# Fitting an antibody to ribosomal protein uL18

An arginine stood on a strand of the target, bacterial large ribosomal subunit protein uL18, offering both a charged tip and a long, greasy stem. Around it lay the surface covered by the starting antibody Fv.

Target sequence: MATARDRKRKKIRAKISGTSTRPRLSVFKSNTAIYAQLIDDEKASTLVSASGSDAGKVGQEIAKKAIAKKINKIVFDRGGYIYTGKILALAEGARKAGLKF

Starting design: VH: DVQLQESGPSLVKPSQTLSLTCSVTGDSVKNGSWSWIRKFPGNRLEYMGYVNNEGTSFYNPSLKSRISITRDTSKNQYYLDLNSVTTEDTATYYCANFNGAYWGQGTLVTVSA VL: DIVLTQSPATLSVTPGNSVSLSCRASQSISKYLHWYQQKSHESPRLLIKFASTLESGIPSRFSGSGSGTDFTLSINSVETEDFGMYFCQQTASFLFTFGGGTKLEIK

A model of the two together, with the target as the first chain:
């Protein structure tokens, strides 16, 4: 029988790619701005995007755009980032605005 | 069936702008994200950037001051402009969709005087 | 930048034997690692996406494994059409980067 660890690994693996109904949050920082996208990895497309200098506001903005398209749940795999204060602020802004992840 | 095809000059002089076109068939450019990738002599691949389906472009920081990636959804094409080229920009240039499932055939661009 | 180190640089194999190719990332990239094949005078061909998912149309003798920093592409019973270059690519964070490649050649 599968162990609890095996079920957790299977669940994590199943959640790492984005779909049209549960897209993947991708974040890119530049020197002057932070960019966020919700990506459908199956269709190789961006469903919504937002950018700005305030990471929390960018998180709020991308969440508003997602909810307007009836997207409530997303995938955010933090293992691909050097998790800094700006990445965290963006993620918290998105959660506060209603995205579930 | 999605197909991508690069077109443009094969020879560019130093200090000029390298301009390439990718023509897309079998899908609409406005519905996807589209990349430019180049392969240097010696088999080193470099991701140059992409334009997403909202028309926002993302660039390799090492190229940021010289690169522009744009699209024309009415022609179903997207473009690479690389300014102020040097011989170090000699490479095979590929267009590809964002997830790498579809690639053009590639076009060799030589930069020489 | 996330550096991907591929080893070995060259791998000589007799058709029918099996091989494994390594890709090591300079930091965790979770499972956002993809494998490409490129034969002479051809464009790259996606083989494996997200570390272990076989791309449609790719023979089942290709498989991928790993997560975090250590990834492996395996080819069971190498066929003559499999010779060429193999590249790994990460898409965990932009700038997306490629490994230096492994050349698979006939022994």
């Amino acid at each position: 029988m599968a162990t609890a660890r095996d079920r957790k690994r299977k669940k994590i693996r199943a959640k790492i790619s984005g779909t049209s109904t549960r897209p993947r949050l991708s974040v890119f920082k530049s020197n002057t701005a932070i960019y966020a996208q919700l990506i459908d990895d199956e269709k190789a497309s961006t469903l919504v995007s937002a950018s700005g200098s305030d990471a929390g506001k960018v998180g709020q903005e991308i969440a508003k755009k997602a909810i307007a398209k009836k997207i409530n749940k997303i995938v955010f795999d933090r293992g691909g980032y050097i998790y800094t204060g700006k990445i965290l602020a963006l993620a918290e802004g998105a959660r506060k605005a209603g995205l579930k992840f | 069936d999605v197909q991508l095809q690069e077109s443009g000059p094969s020879l560019v002089k130093p200090s000029q702008t390298l301009s390439l076109t990718c023509s897309v068939t079998g899908d609409s450019v406005k519905n996807g994200s589209w990349s430019w990738i180049r392969k240097f002599p010696g088999n080193r691949l470099e991701y140059m950037g992409y334009v997403n389906n909202e028309g926002t472009s993302f660039y390799n920081p090492s190229l940021k001051s010289r690169i522009s990636i744009t699209r024309d959804t009415s022609k179903n094409q997207y473009y690479l402009d690389l300014n102020s080229v040097t011989t170090e920009d000699t490479a095979t240039y590929y267009c590809a969709n964002f997830n790498g499932a579809y690639w053009g055939q590639g076009t060799l661009v030589t930069v020489s005087a | 930048d996330i550096v991907l180190t591929q080893s070995p640089a060259t791998l000589s194999v007799t058709p029918g034997n099996s091989v494994s190719l390594s890709c090591r990332a300079s930091q965790s990239i979770s499972k956002y690692l993809h494998w490409y094949q490129q034969k002479s005078h051809e464009s790259p061909r996606l083989l494996i996406k997200f570390a272990s998912t076989l791309e449609s149309g790719i023979p089942s003798r290709f498989s991928g494994s790993g997560s975090g920093t250590d990834f492996t592409l395996s080819i069971n019973s190498v066929e003559t059409e499999d010779f060429g270059m193999y590249f790994c690519q990460q898409t965990a964070s932009f700038l997306f980067t490629f490994g230096g490649g492994t050349k698979l050649e006939i022994k």

All structures were computed, and the effect of every change was predicted, never measured. Numbering runs sequentially along each chain, not by an antibody scheme. The starting design was the first lead.

## Round 1: heavy N52R

Heavy Asn52, in CDR-H2, hydrogen-bonded to target Gln37 and rested against Thr46. Against the current lead, the N52R variant lost on predicted affinity. It could not be placed reliably, perhaps because arginine was too long for this spot.

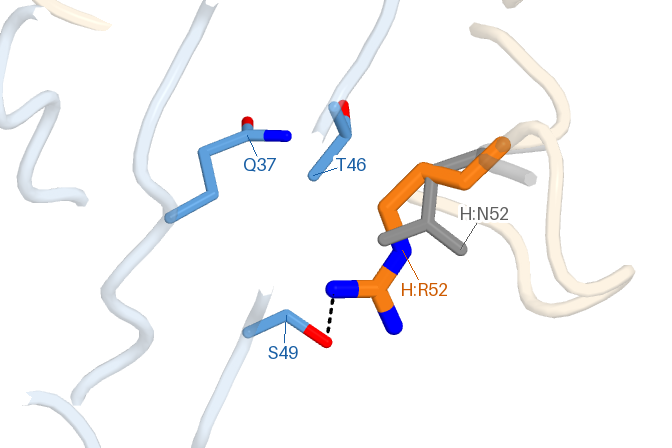
Heavy N52R near target Gln37, Thr46 and Ser49, with the old side chain gray, the new one orange and target residues blue. The close-ups each come from a single predicted structure, whose polar contacts are dashed; the text follows the consensus of the predictions, so the two can differ.

## Round 2: heavy G32S and F58L

Heavy Gly32, in CDR-H1, grazed target Ala44 and Ser45, while heavy Phe58, in CDR-H2, lay against target Tyr35 and Gln37. Predicted binding improved, and the pair became the current lead. Ser32 hydrogen-bonded to the target Lys43 backbone, and Leu58 nestled against target Phe28 and Tyr35. Either the added bond or the more hydrophobic pairing could have helped.

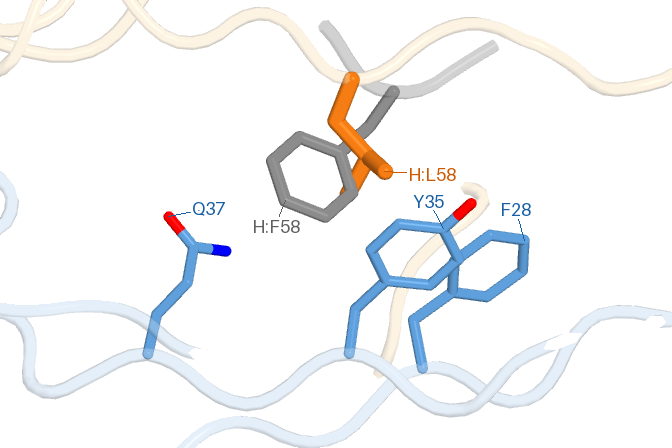
Heavy F58L beside target Phe28, Tyr35 and Gln37.

## Round 3: light K31S and F50D

Light Lys31, in CDR-L1, touched target Ile16, and light Phe50, in CDR-L2, covered target Ile16, Ser17 and Asp41. Computed affinity turned out far lower, with no dependable binding position. The pair probably uncovered Ile16 and brought like charges together at Asp41.

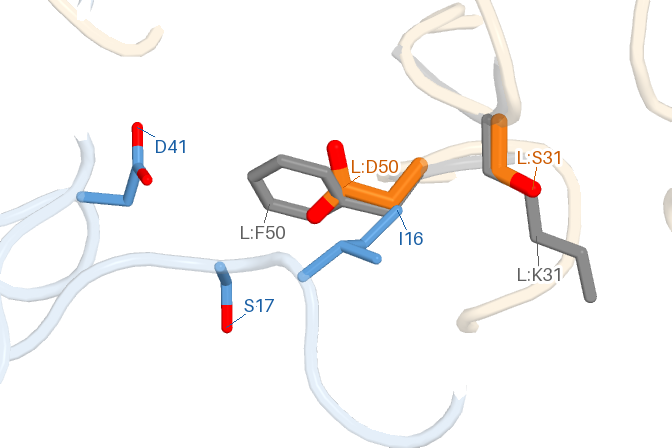
Light F50D and K31S, laid onto the earlier pose, near target Ile16, Ser17 and Asp41.

## Round 4: light S30D and A92N

Light Ser30 hydrogen-bonded to target Asp77, and the backbone of light Ala92, in CDR-L3, bonded to target Tyr81. Carrying these changes, the binder was expected to attach much less firmly, and its placement became uncertain. Repulsion between the aspartates was plausible, though A92N may have contributed.

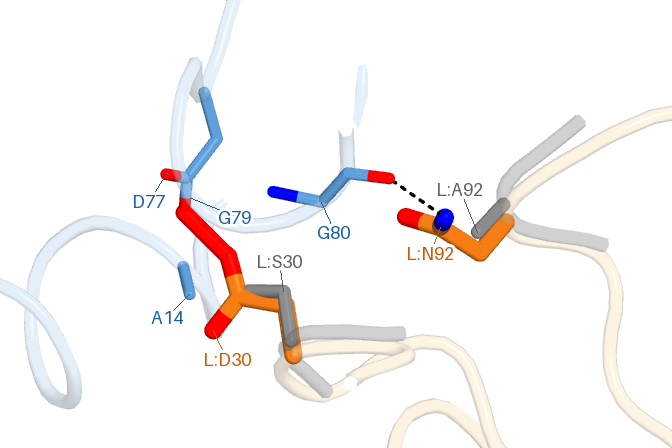
Light A92N and S30D with target Ala14, Asp77, Gly79 and Gly80.

## Round 5: heavy N53D and light L95A

Heavy Asn53 lay against target Ser45 and Thr46, bonding to the latter's backbone; light Leu95 brushed target Phe28. The variant lost to the current lead on modelled affinity. Asp53 bonded to both its neighbours, and nearby heavy residues gained contacts. However, Ala95 and heavy Leu58 left target Phe28, and heavy Asn99 lost a bond to the target Asp41 backbone. These losses apparently outweighed the gains.

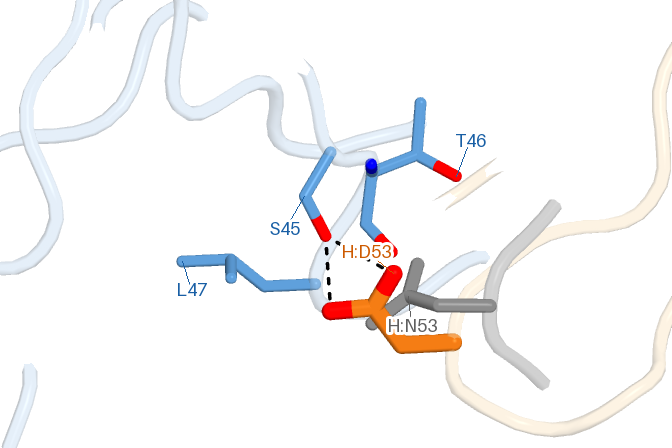
Heavy N53D beside target Ser45, Thr46 and Leu47.

## Round 6: heavy N53T and light S30V

Heavy Asn53, bonded to the target Thr46 backbone, changed along with light Ser30, the partner of target Asp77. Predicted binding persisted about unchanged, and the current lead stayed. Thr53 kept the backbone bond, while Val30 simply leaned on Asp77, suggesting that the serine's hydrogen bond was dispensable.

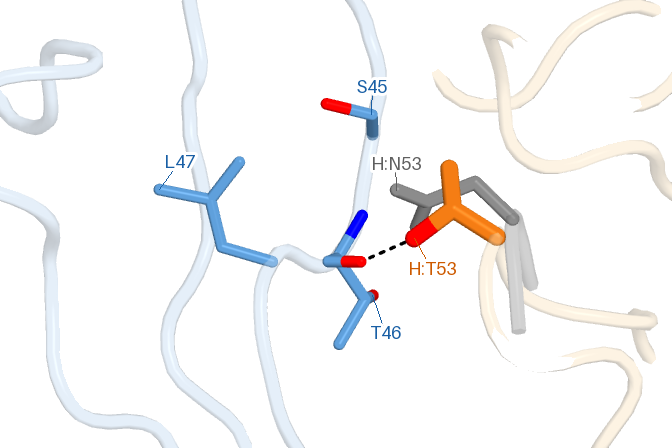
Heavy N53T beside target Ser45, Thr46 and Leu47.

## Round 7: light Y32V and A92G

Light Tyr32, in CDR-L1, lay across target Ile16, Arg24 and Asp77 and hydrogen-bonded to the Ile16 backbone. Light Ala92 made its backbone bond to target Tyr81. Computed affinity came out lower. Gly92 preserved that bond, but Val32 only skimmed Ile16 and Arg24, so the missing ring and hydroxyl were the likelier cause.

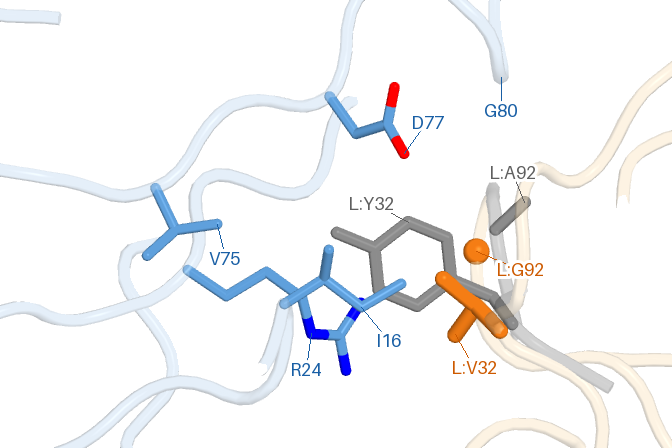
Light Y32V and A92G with target Ile16, Arg24, Val75, Asp77 and Gly80.

## Round 8: light F50N

Light Phe50, over target Ile16, Ser17 and Asp41, now changed alone. With F50N, the binder was predicted to hold much less firmly and had no reliable placement. Asparagine is neutral, so losing the broad hydrophobic ring appeared costly even without charge repulsion.

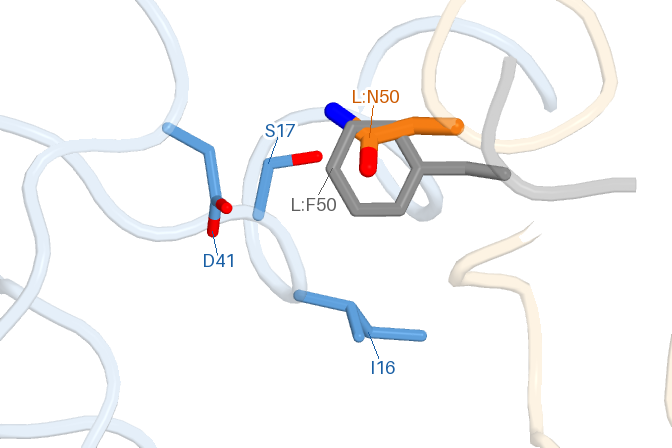
Light F50N near target Ile16, Ser17 and Asp41.

## Round 9: heavy N31D and L58I

Heavy Asn31 grazed target Lys43 and Ser45, and heavy Leu58 sat against target Phe28 and Tyr35. The variant roughly tied on predicted affinity and was not kept. Asp31 remained peripheral, and Ile58 met the same rings, as might be expected of an equally large hydrophobe. Added contacts from heavy Asn52 to target Gln37 and light Ala92 to target Gly80 brought no evident benefit.

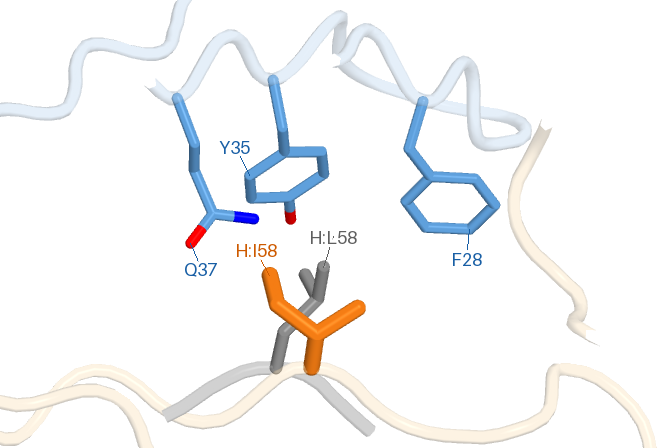
Heavy L58I beside target Phe28, Tyr35 and Gln37.

## Round 10: heavy F98W and light T91R

Heavy Phe98, in CDR-H3, pressed against target Ile39 and Ala44, while the backbone of light Thr91 bonded to target Arg24. Modelled binding deteriorated, and the arrangement became uncertain. A positive charge near Arg24 was a plausible cause, but the pair could not be separated.

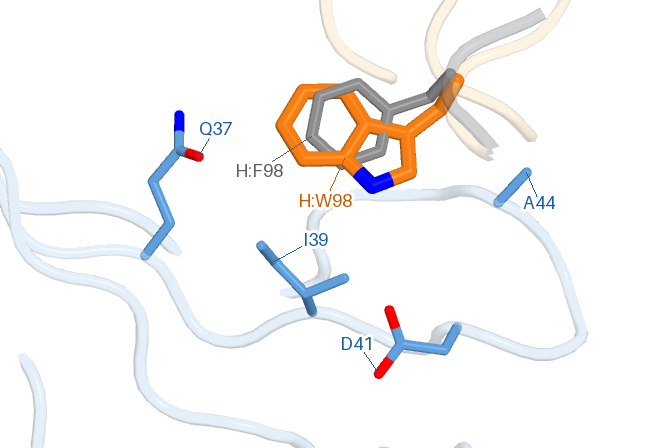
Heavy F98W with target Gln37, Ile39, Asp41 and Ala44.

## Round 11: heavy N52Y and light Y32G

Heavy Asn52 rested on target Thr46, and light Tyr32 spanned target Ile16, Arg24 and Asp77. Predicted affinity fell steeply, leaving no trustworthy complex. Glycine presumably left a gap, and the new tyrosine may have crowded position 52.

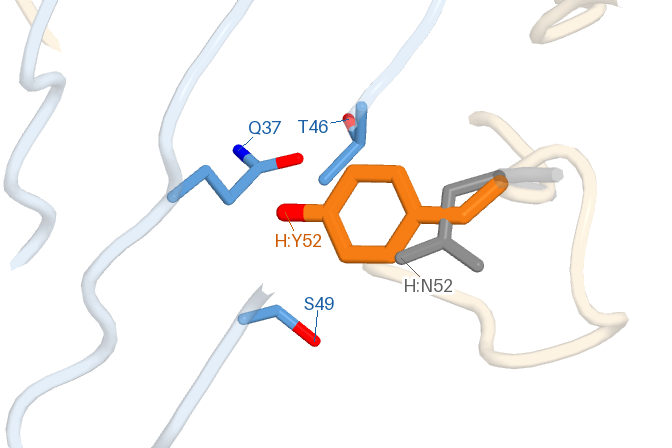
Heavy N52Y, laid onto the earlier pose, near target Gln37, Thr46 and Ser49.

## Round 12: light K31S and F94R

Light Lys31 touched target Ile16, and light Phe94, in CDR-L3, met target Phe28. So changed, the binder was expected to attach far less firmly and could not be positioned with confidence. Losing the aromatic pairing, the lysine's long stem, or both could explain this.

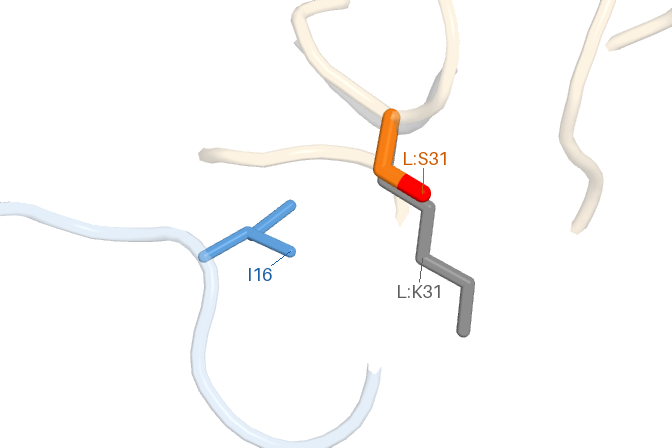
Light K31S, laid onto the earlier pose, near target Ile16.

## Round 13: heavy L58A and light Y32E

Heavy Leu58 contacted target Phe28 and Tyr35, while light Tyr32 covered target Ile16, Arg24 and Asp77. The variant lost heavily on computed affinity, and its position was unresolved. Both changes removed hydrophobic surface, and glutamate may have been repelled by Asp77 despite the nearby arginine.

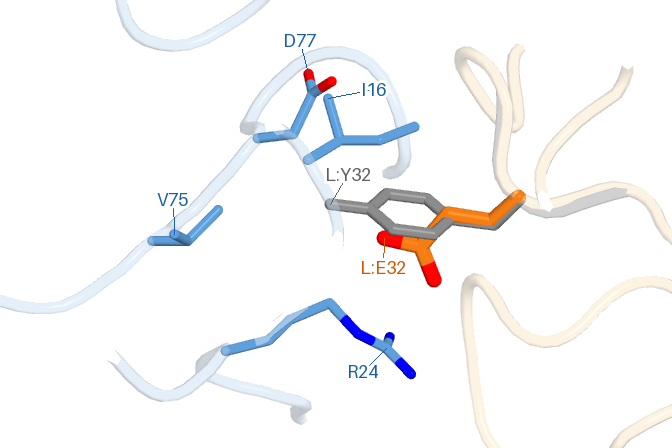
Light Y32E, laid onto the earlier pose, near target Ile16, Arg24, Val75 and Asp77.

## Round 14: light T91G

Light Thr91 bonded through its backbone to target Arg24. For T91G, predicted binding improved, making it the current lead. Gly91 only brushed Arg24, but light Ala92 now lay against target Gly80. The loop may have settled differently, though the contacts did not fully explain the gain.

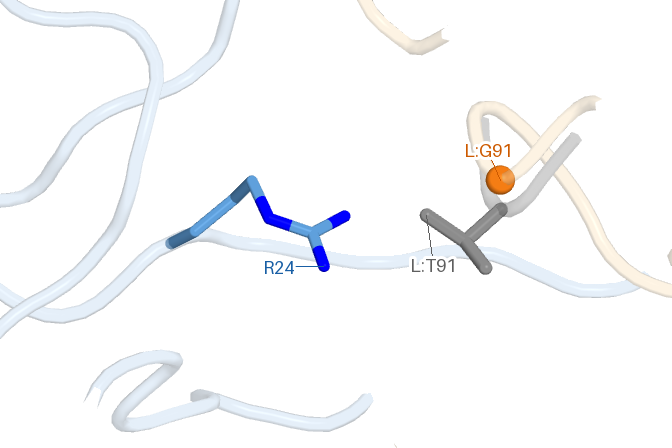
Light T91G beside target Arg24.

## Round 15: heavy F98W, light A92V and S93T

Heavy Phe98 contacted target Ile39 and Ala44. Light Ala92 touched target Gly80 and bonded to Tyr81, which light Ser93 also touched. Computed affinity turned out higher, and all three changes were carried forward. Trp98 kept the same partners, Val92 added side-chain contact with Tyr81, and Thr93 bonded to the target Val27 backbone. No single change could be credited, but tolerance of tryptophan here cast suspicion on T91R in round 10.

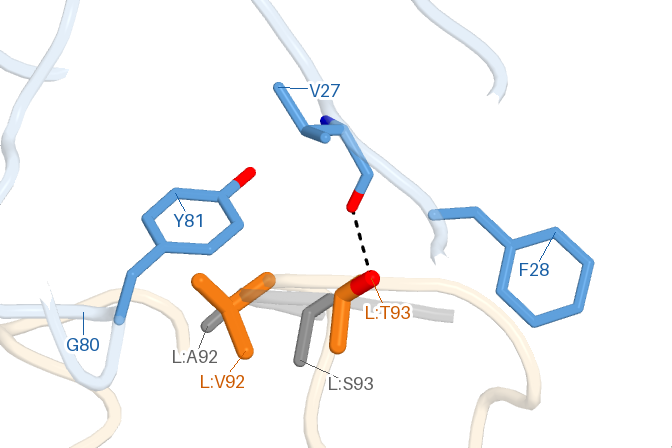
Light A92V and S93T with target Val27, Phe28, Gly80 and Tyr81.

## Round 16: light K31W

Light Lys31 lay against target Ile16. Carrying K31W, the binder was predicted to attach much less firmly. Trp31 still touched Ile16, so the contacts offered no explanation; the lysine's charge or flexibility may have mattered.

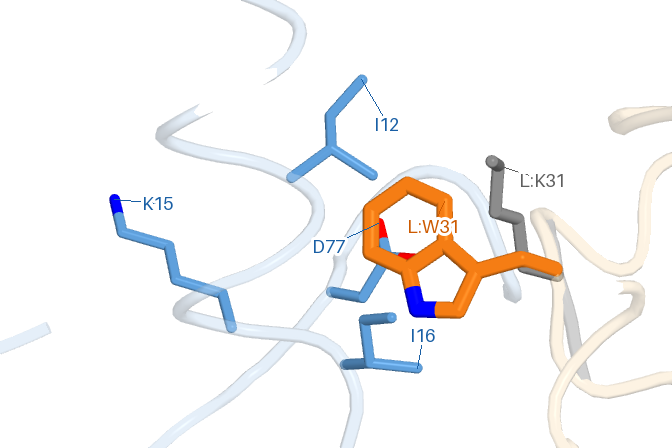
Light K31W with target Ile12, Lys15, Ile16 and Asp77.

## Round 17: heavy S33T and light G91V

Heavy Ser33 shared a backbone-to-backbone hydrogen bond with target Ala44, and light Gly91 skimmed target Arg24. The variant won on predicted affinity and became the current lead. Both contacts persisted, while heavy Asn99 gained a bond to the target Glu42 backbone and the light Val92 backbone bonded to target Ser26. The branched side chains may have steadied their loops, although neither was tested alone.

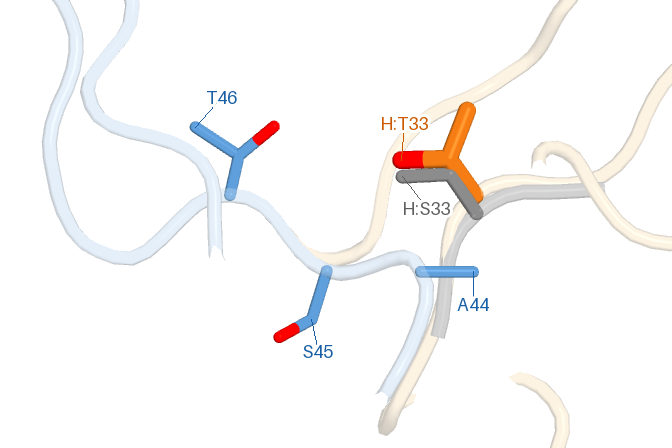
Heavy S33T beside target Ala44, Ser45 and Thr46.

## The resulting design

The round 17 variant was the best overall, with a confidently modelled interface and far stronger predicted binding than the start. It carried heavy G32S, S33T, F58L and F98W, and light T91V, A92V and S93T.

Final design: VH: DVQLQESGPSLVKPSQTLSLTCSVTGDSVKNSTWSWIRKFPGNRLEYMGYVNNEGTSLYNPSLKSRISITRDTSKNQYYLDLNSVTTEDTATYYCANWNGAYWGQGTLVTVSA VL: DIVLTQSPATLSVTPGNSVSLSCRASQSISKYLHWYQQKSHESPRLLIKFASTLESGIPSRFSGSGSGTDFTLSINSVETEDFGMYFCQQVVTFLFTFGGGTKLEIK

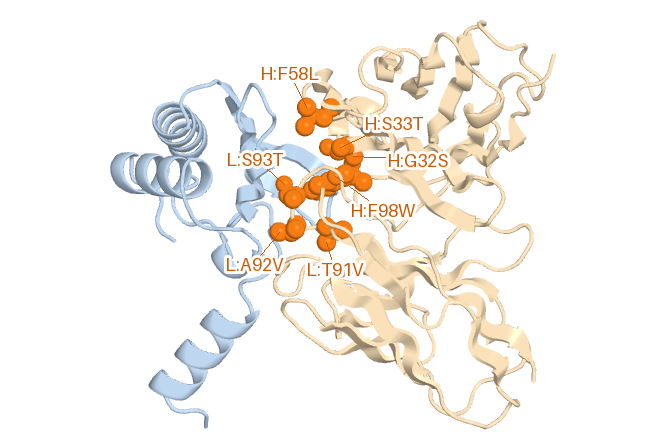
The final complex, with the target pale blue, the binder pale orange and side chains that differ from the start as orange spheres.

## What the target wanted

The predictions favored keeping light Lys31, Tyr32 and Phe50 around target Ile16, with the tyrosine also covering target Arg24 and Asp77. The evidence was most direct for Phe50 and Lys31, each changed alone. Target Phe28 and Tyr35 suited hydrophobic partners: leucine or isoleucine at heavy 58, and probably phenylalanine at light 94. Target Ile39 and Ala44 accepted either aromatic tried at heavy 98.

Elsewhere, the predictions favored compact, neutral residues: valine at light 91 and 92, and serine or threonine at heavy 32 and 33 and light 93, positions that hydrogen-bonded to the target backbone. They disfavored bulk at heavy 52 and light 31 and the loss of the light-chain rings. Less certainly, since those changes came in pairs, they argued against acids facing target Asp41 or Asp77 and against arginine near target Arg24.